# Editing a nanobody against the chemotaxis protein CheW

The target is CheW from Catenovulum agarivorans, and the binder is a nanobody of 114 residues.

Target sequence: MNKWVAFLINDTRYCCNIQQIKEVIPYSACNPFPGSNEYAEGILNIRGEIITIISGEKLLCDKNITQQNNILIIENDRQERIGLTVDKVDRIVEFDPAEIDTGVDTTSPNTTWVIGTINDANDLTVVVDFADLAAQQSSEVE

Starting nanobody: QVQLQESGGGLVQAGGSLRLSCAASGSNFSNDSMGWYRQAPGKQREFVAISLGDATLYAGSVKGRFTISRDNAKNTVYLQMNSLEPEDTAVYYCNVVLNYRDYWGQGTQVTVSA

The two are predicted to dock like this:
Amino acid sequence: MNKWVAFLINDTRYCCNIQQIKEVIPYSACNPFPGSNEYAEGILNIRGEIITIISGEKLLCDKNITQQNNILIIENDRQERIGLTVDKVDRIVEFDPAEIDTGVDTTSPNTTWVIGTINDANDLTVVVDFADLAAQQSSEVE
Amino acid sequence: QVQLQESGGGLVQAGGSLRLSCAASGSNFSNDSMGWYRQAPGKQREFVAISLGDATLYAGSVKGRFTISRDNAKNTVYLQMNSLEPEDTAVYYCNVVLNYRDYWGQGTQVTVSA
Repeated sequence: MNKWVAFLINDTRYCCNIQQIKEVIPYSACNPFPGSNEYAEGILNIRGEIITIISGEKLLCDKNITQQNNILIIENDRQERIGLTVDKVDRIVEFDPAEIDTGVDTTSPNTTWVIGTINDANDLTVVVDFADLAAQQSSEVE
Repeated sequence: QVQLQESGGGLVQAGGSLRLSCAASGSNFSNDSMGWYRQAPGKQREFVAISLGDATLYAGSVKGRFTISRDNAKNTVYLQMNSLEPEDTAVYYCNVVLNYRDYWGQGTQVTVSA
């Protein structure tokens, strides 16, 4: 599917394939989890499931200055889940993965999860994939 | 000039249903993301649902109860709201994004009584 969910973190637009996003929930303060990595805010119990909540601003922007209003519940194809805090959900956009420019510089200080960028009508969007992040967090919690 | 007009709000008892409509004019929006947001008094505007073509994304609090749909021939987006709860009480706003600009309707009040 060539559809992507665009969202904002610290005035930067990101997008992720819609197949990885299960739902959007309002931000809730997390229960801290000892030994968590520097990007994790903690855990939440969502309908009986314990989900690690990752700060999108810390992960992608290396900042902690913007109020985060939403959490994206992200799931890879092995049904491993995380929550990612974002400022807001923006829209659904459509583009072919072949249109992604894999060689451009971004404003993100952490490019581990970045696939590349898409330039649509002079507006730059950073394309991200969180499948491996979801796998890593599930392994660490287990 | 893009204009959005919501309708279908009102007072309903808990467990009831409403169907919101948003008629768009000034452009053809069949290839643009359209959505619904809501704002309860004293709270921030909250995401409810968005769609583009067959793709949809819902807020967790409404998933399974609300359905977003579109009629491209009428340039209209709908929100079918079932199993309404008092916490669904809010002004509901239609949104479309065109040329990276957000356009909003005036809102329609939904009030769910116990």

Residues are numbered sequentially along each chain, without an antibody numbering scheme. Every structure here is a prediction, and every binding outcome is inferred from such structures rather than measured.

The site lies mostly on the target's strands. Target V5, I21, V24, V89 and I92 offer a hydrophobic surface, which meets binder F47 in the framework and binder I50, L52 and L57 in CDR2, the second complementarity-determining region. Binder Y58 and G60 form backbone hydrogen bonds with target V24, while binder S33 in CDR1 bonds to the backbone of target I92. The site also has charged residues: target K3 lies beside CDR2, and target D90, R91 and D120 lie beside CDR3.

Each variant is made from the running best, initially the starting nanobody, and compared with it.

## Y58T, V97K and Y100T

Together, Y58T, V97K and Y100T leave predicted binding about the same. In CDR3, binder K97 keeps the valine's contact with target R91 and adds a salt bridge and a hydrogen bond to target D90. Binder N99 also gains a hydrogen bond to target R91.

Meanwhile, binder T58 in CDR2 loses the backbone bond to target V24, and binder T100 gives up the tyrosine's hydrogen bond to target D120, only grazing target A121 and D123. The gains and losses may cancel. None of the edits is kept.

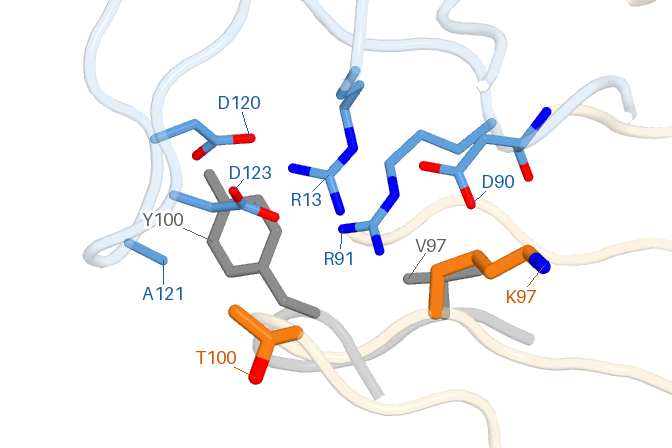
Binder edits Y100T and V97K near target D90, R91, D120, A121 and D123, with old side chains gray, new ones orange and target residues blue. Here and below, any dashes link polar atoms that lie close in one sampled model; the text goes by what most predictions agree on, which may be fewer bonds.

## L57F

L57F is predicted to weaken binding greatly. The binder's CDR2 leucine nestles against target V5, I21, E23 and V24, whereas the phenylalanine variant cannot be placed reliably on the target. Both side chains are hydrophobic, so the likely difficulty is fitting a larger, rigid ring into this space. Leucine stays.

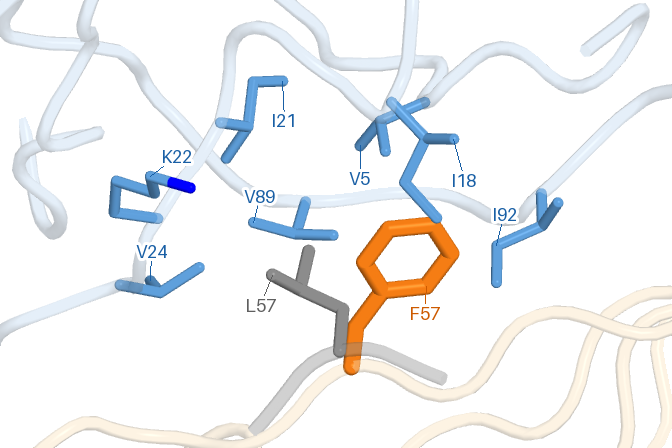
L57F laid onto the earlier pose, among target V5, I21, V24 and I92.

## V97D, L98R and Y100L

With V97D, L98R and Y100L in CDR3, the nanobody is much less likely to bind, by the model. Binder V97 ordinarily rests on target R91, binder Y100 bonds to target D120, and binder L98 has no consistent partner. The variant yields no dependable complex. An aspartate near target D90 could be repelled, and leucine cannot make the tyrosine's hydrogen bond, but the effects cannot be separated. All three edits are dropped.

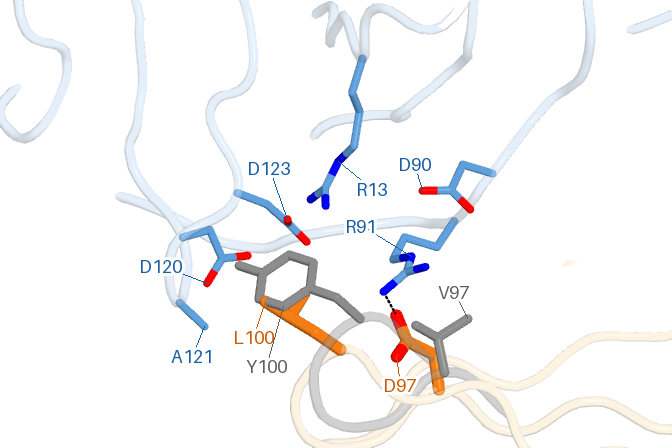
Y100L and V97D beside target D90, R91, D120 and A121.

## L52S, L57A and Y100W

Combining L52S, L57A and Y100W sharply weakens predicted binding. The CDR2 edits shorten two leucines, one lying against target K3, I92 and V93 and the other against the patch around target V24. The CDR3 edit enlarges the ring beside target D120. Lost hydrophobic contact is a plausible cause, although the variant's placement is too uncertain to show it. The running best is unchanged.

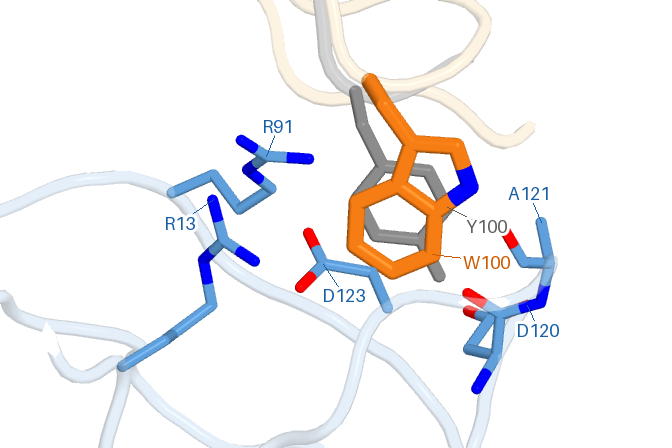
Y100W superimposed on the earlier pose, near target R91, D120, A121 and D123.

## S33F, Y58F and D102Y

The model finds a variant carrying S33F, Y58F and D102Y far less likely to bind. Binder S33 sits close enough to target I92 to bond to its backbone, and phenylalanine adds bulk there while removing the hydroxyl. The bond from binder Y58 to target V24 uses only backbone atoms, and replacing binder D102 removes a like charge near target D90. Crowding at binder position 33 is therefore a reasonable suspect, but no reliable structure or single edit confirms it. The variant is set aside.

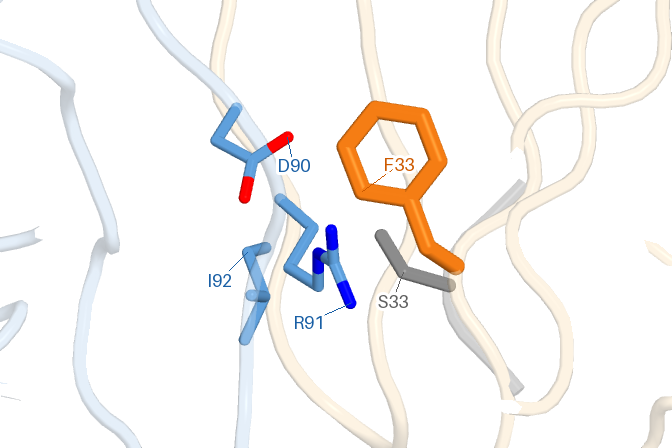
S33F laid onto the earlier pose, facing target D90, R91 and I92.

## Y100K

Y100K is predicted to strengthen binding. This CDR3 residue leaves the tyrosine's partners, target D120 and A121, and lies against target D123. Elsewhere, binder D102 no longer sits close to the like charge of target D90. A flexible, positive side chain plausibly suits this acidic stretch, even at the cost of a hydrogen bond. The variant becomes the running best.

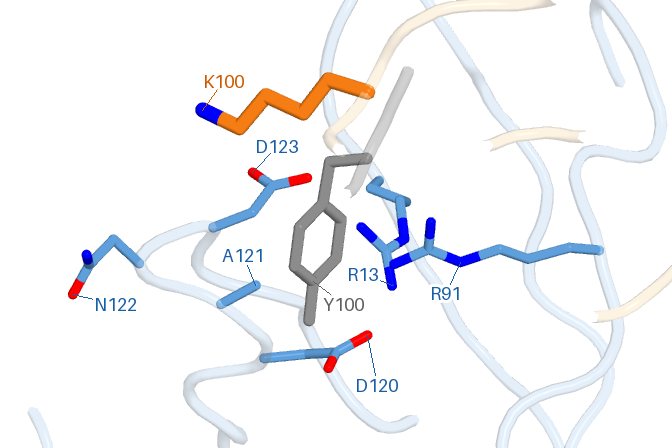
Y100K with target D120, A121, N122 and D123.

## L52F

A large loss of predicted binding follows from L52F. The CDR2 ring keeps the leucine's contacts with target K3 and I92 and touches target E94 in place of V93. So modest a shift does not explain the size of the loss. The running best retains L52.

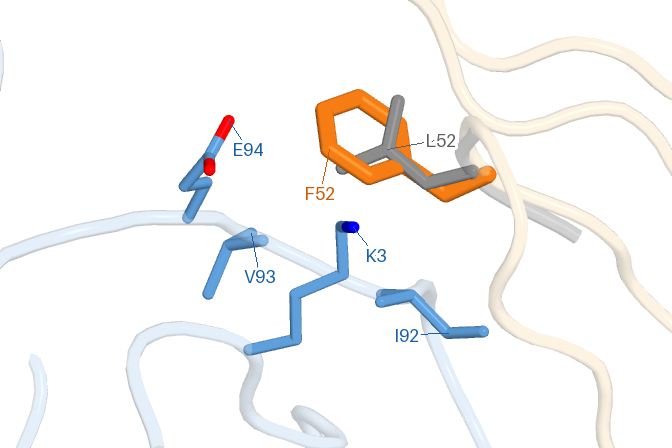
L52F against target K3, I92, V93 and E94.

## L57P

L57P makes the nanobody much less likely to bind, by the model. No trustworthy arrangement replaces the leucine's fit against target V5, I21, E23 and V24. Proline has less reach and constrains the backbone right beside binder Y58, which bonds to target V24. As with phenylalanine, a poor match of shape is a likely cause, and the edit is discarded.

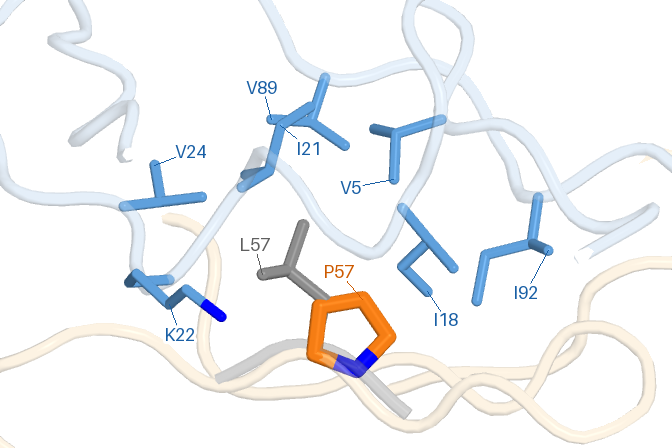
L57P overlaid on the earlier pose, with target V5, I21, K22 and V24.

## S33I, S51P and L57F

The edits S33I, S51P and L57F are predicted to weaken binding severely. They remove the CDR1 hydroxyl beside target R91 and I92, put proline at a CDR2 position that only brushes target I92, and again enlarge binder L57. The model cannot settle on a complex. L57F alone was damaging earlier and may suffice here, so little follows about the other two edits. None is carried forward.

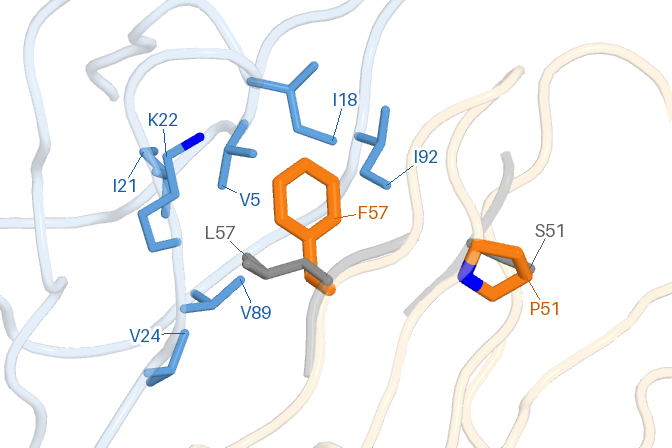
L57F and S51P laid onto the earlier pose, near target V5, I21, V24 and I92.

## G53K

With G53K, the nanobody is more likely to bind, by the model. The CDR2 glycine has no lasting contact with the target, while lysine lies along target K3 and forms a salt bridge with target E94. Its length probably lets it reach a new charged partner without disturbing the existing interface. G53K joins Y100K in the running best.

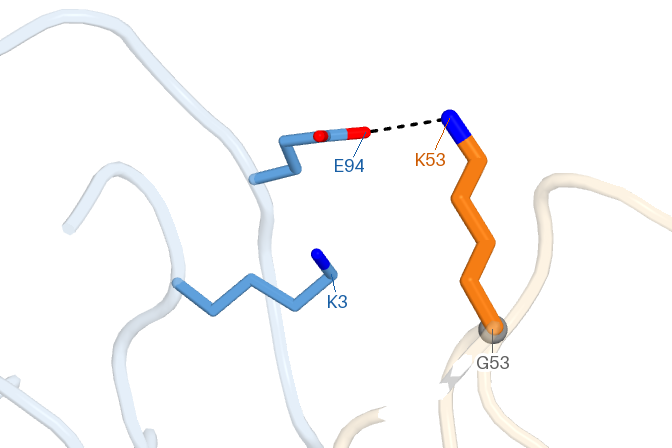
G53K with target K3 and E94.

## V97N

V97N makes no appreciable difference to predicted binding. Asparagine rests against target R91 as valine does, suggesting that this CDR3 contact does not require a hydrophobic side chain. The running best keeps V97.

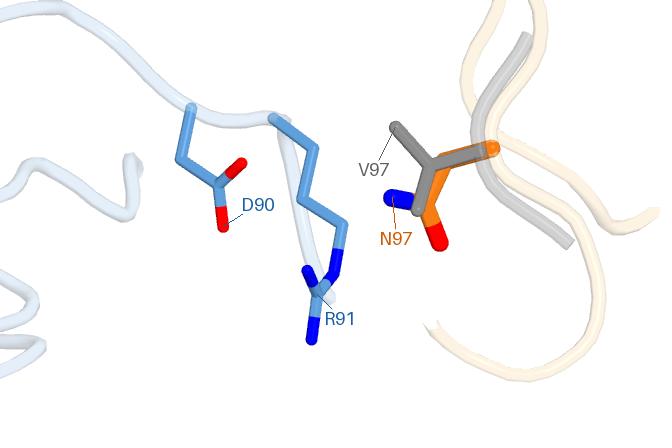
V97N next to target D90 and R91.

## I50V, S51L and D54W

Predicted binding weakens greatly with I50V, S51L and D54W, all in CDR2. In the running best, binder I50 lies against target R91 and I92, binder S51 skims target I92, and binder D54 forms a salt bridge with target K3. The edits trim the first side chain, enlarge the second and replace the charge with a bulky ring. Any of these could contribute, and there is no reliable complex to distinguish them. The edits are dropped.

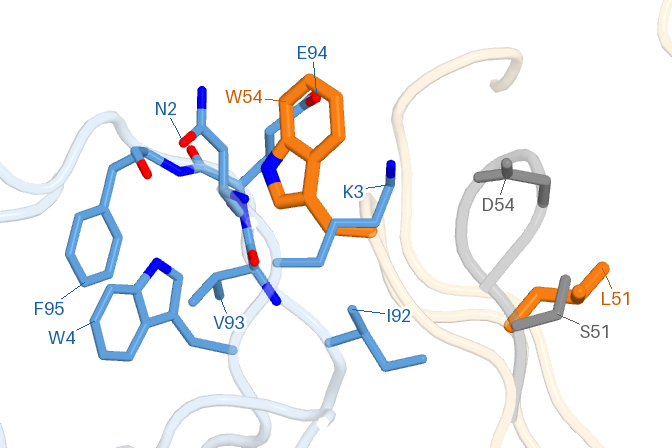
D54W and S51L superimposed on the earlier pose, near target K3, W4, I92 and E94.

## L52F in the presence of K53

Made on a binder that now carries K53, L52F leaves predicted binding essentially unchanged. The ring again meets target K3, I92 and E94, while binder S33 loses its packing against target I92. The same edit was very costly before G53K, so its effect appears to depend on its neighbor, although the ring's contacts do not reveal how. The variant is not adopted.

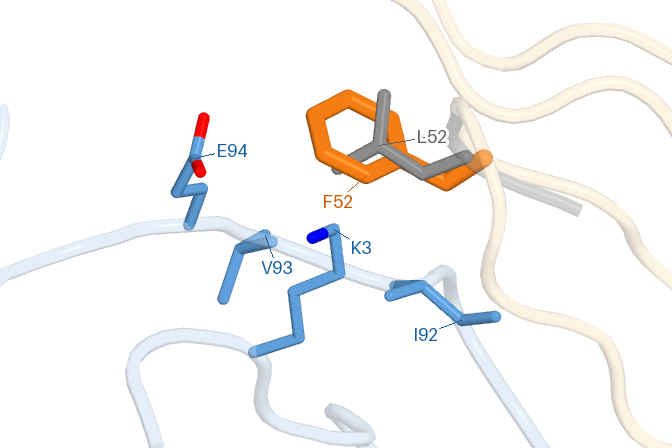
L52F beside target K3, I92, V93 and E94.

## S33G, S51D and L57N

By the model, S33G, S51D and L57N together make binding far less likely. Glycine removes the side chain beside target R91 and I92, aspartate brings a charge near target I92, and asparagine puts a polar group against target V5, I21 and V24. Burying polar groups on a hydrophobic surface is generally costly, which may be why no well-defined complex emerges. The running best stands.

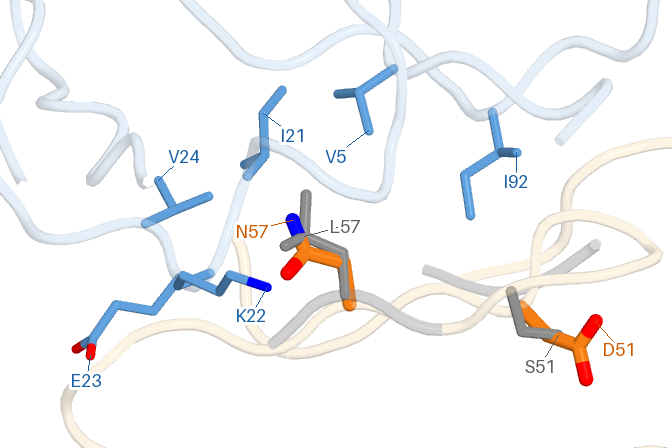
L57N and S51D laid onto the earlier pose, with target V5, I21, E23, V24 and I92.

## S51M

S51M is predicted neither to strengthen nor to weaken binding noticeably. Methionine, like serine, makes only glancing contact with target I92, so this CDR2 side chain seems to contribute little to the interface. Serine is retained.

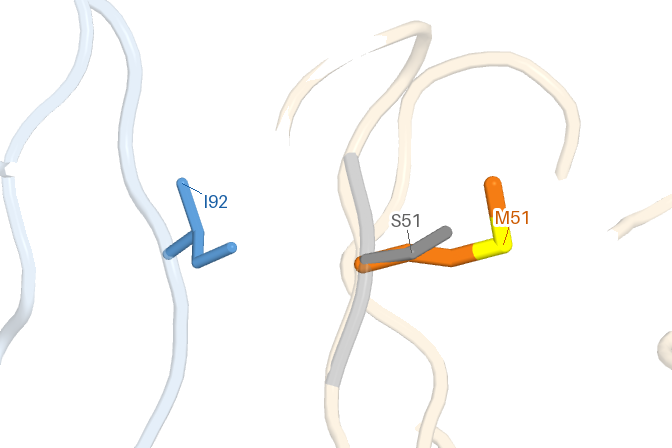
S51M near target I92.

## K100Y

The reversion K100Y is predicted to weaken binding greatly. In the running best, binder K100 touches target A121 and D123 and bonds to the backbone of A121. With tyrosine restored, the nanobody has no dependable placement. The direction agrees with a preference for positive charge here, although the contacts do not explain why a residue accommodated in the starting design now costs so much. Lysine stays.

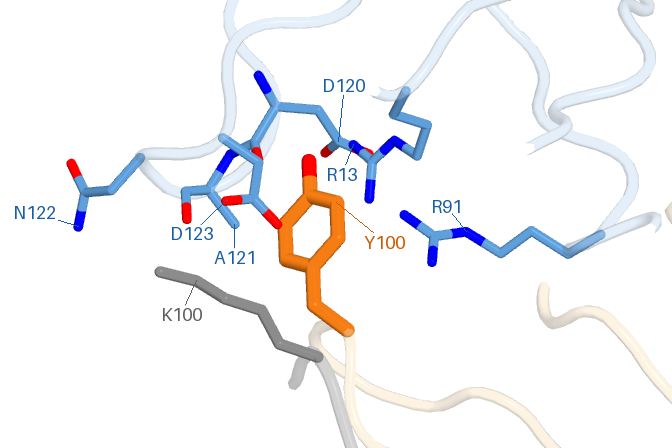
K100Y overlaid on the earlier pose, beside target D120, A121, N122 and D123.

## A55D

A55D leaves the nanobody much less likely to bind, by the model. The CDR2 aspartate keeps the alanine's contact with target K3, adds a salt bridge to it and reaches target I18. However, packing is lost between binder S33 and target I92, and between binder L57 and target E23. The larger, charged group may shift the interface at a cost that the salt bridge cannot repay. The edit is not kept.

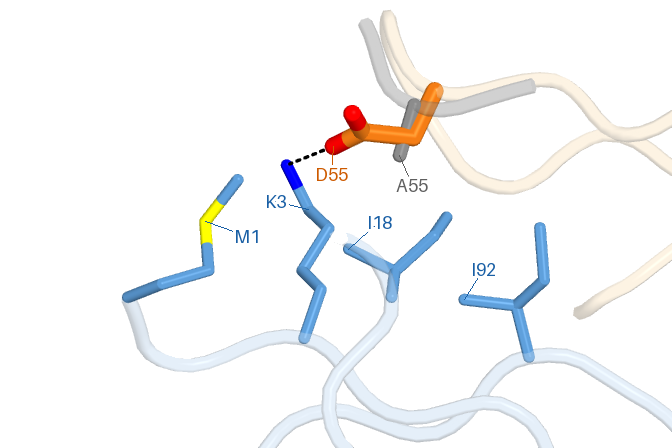
A55D among target M1, K3, I18 and I92.

## S33T, L52F and V97N

Together, S33T, L52F and V97N are predicted to strengthen binding. Binder T33 retains a hydroxyl, the bond to the backbone of target I92 and the contact with target R91, though it no longer packs against I92. Binder F52 meets target K3, I92 and E94, and binder N97 stays against target R91. Elsewhere, binder K100 gains a salt bridge with target D123, and binder I50 loses contact with target R91.

L52F and V97N were each neutral on this background, but S33T is never tested alone, so the gain can be assigned only to the combination. All three edits are carried forward.

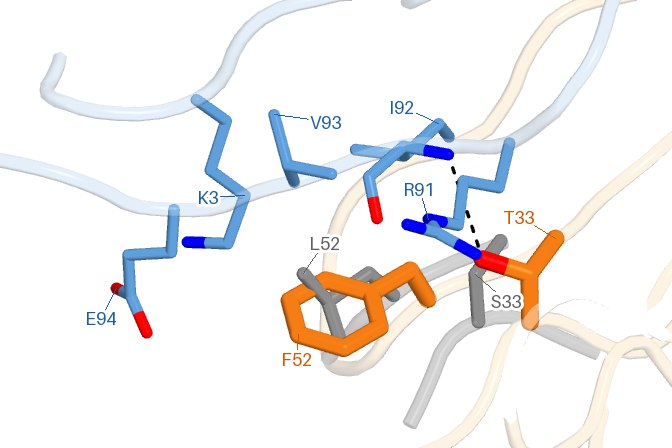
L52F and S33T with target K3, R91, I92 and E94.

## The resulting design

The best design overall carries S33T, L52F, G53K, V97N and Y100K. By the model, it is far more likely to bind than the starting nanobody, and its interface is predicted with confidence.

Final nanobody: QVQLQESGGGLVQAGGSLRLSCAASGSNFSNDTMGWYRQAPGKQREFVAISFKDATLYAGSVKGRFTISRDNAKNTVYLQMNSLEPEDTAVYYCNVNLNKRDYWGQGTQVTVSA

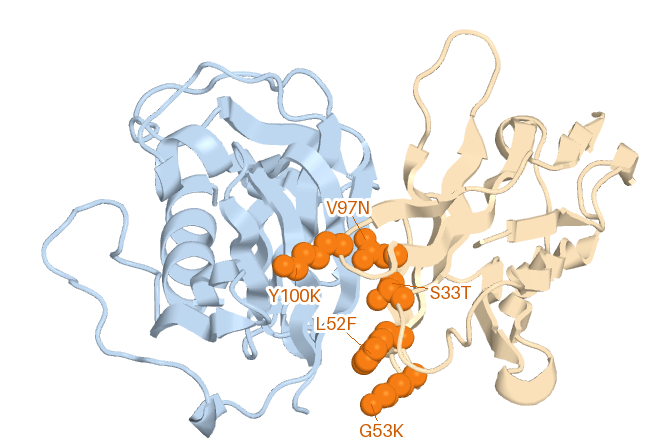
The whole final complex, with the target pale blue, the binder pale orange and side chains that differ from the start as orange spheres.

## What this target wants from a binder

The predictions favor a closely fitted hydrophobic center. Binder L57 lies against target V5, I21, E23 and V24, binder F47 covers target V24 and V89, and binder I50, F52 and A55 gather around target I92. Hydrogen bonds to the target's backbone accompany this packing, from binder Y58 and G60 to target V24, binder K63 to target K22, and binder position 33 to target I92. Serine or threonine appears to suit position 33, although other residues there were tested only alongside further edits.

Around that center, the predictions favor complementary charges. The clearest gains come from lysines at binder positions 53 and 100, which pair with target E94 and D123. Binder D54 and D102 also pair with target K3 and K88 in the final model. Binder position 97 accepts valine or asparagine, and position 51 serine or methionine, while the value of phenylalanine at position 52 depends on the accompanying edits.

The predictions argue against replacing binder L57, since every variant that does so fares much worse, and against aspartate at binder position 55 or a return to tyrosine at position 100. A new salt bridge appears most useful when the central packing around binder L57 and the backbone hydrogen bonds remain in place.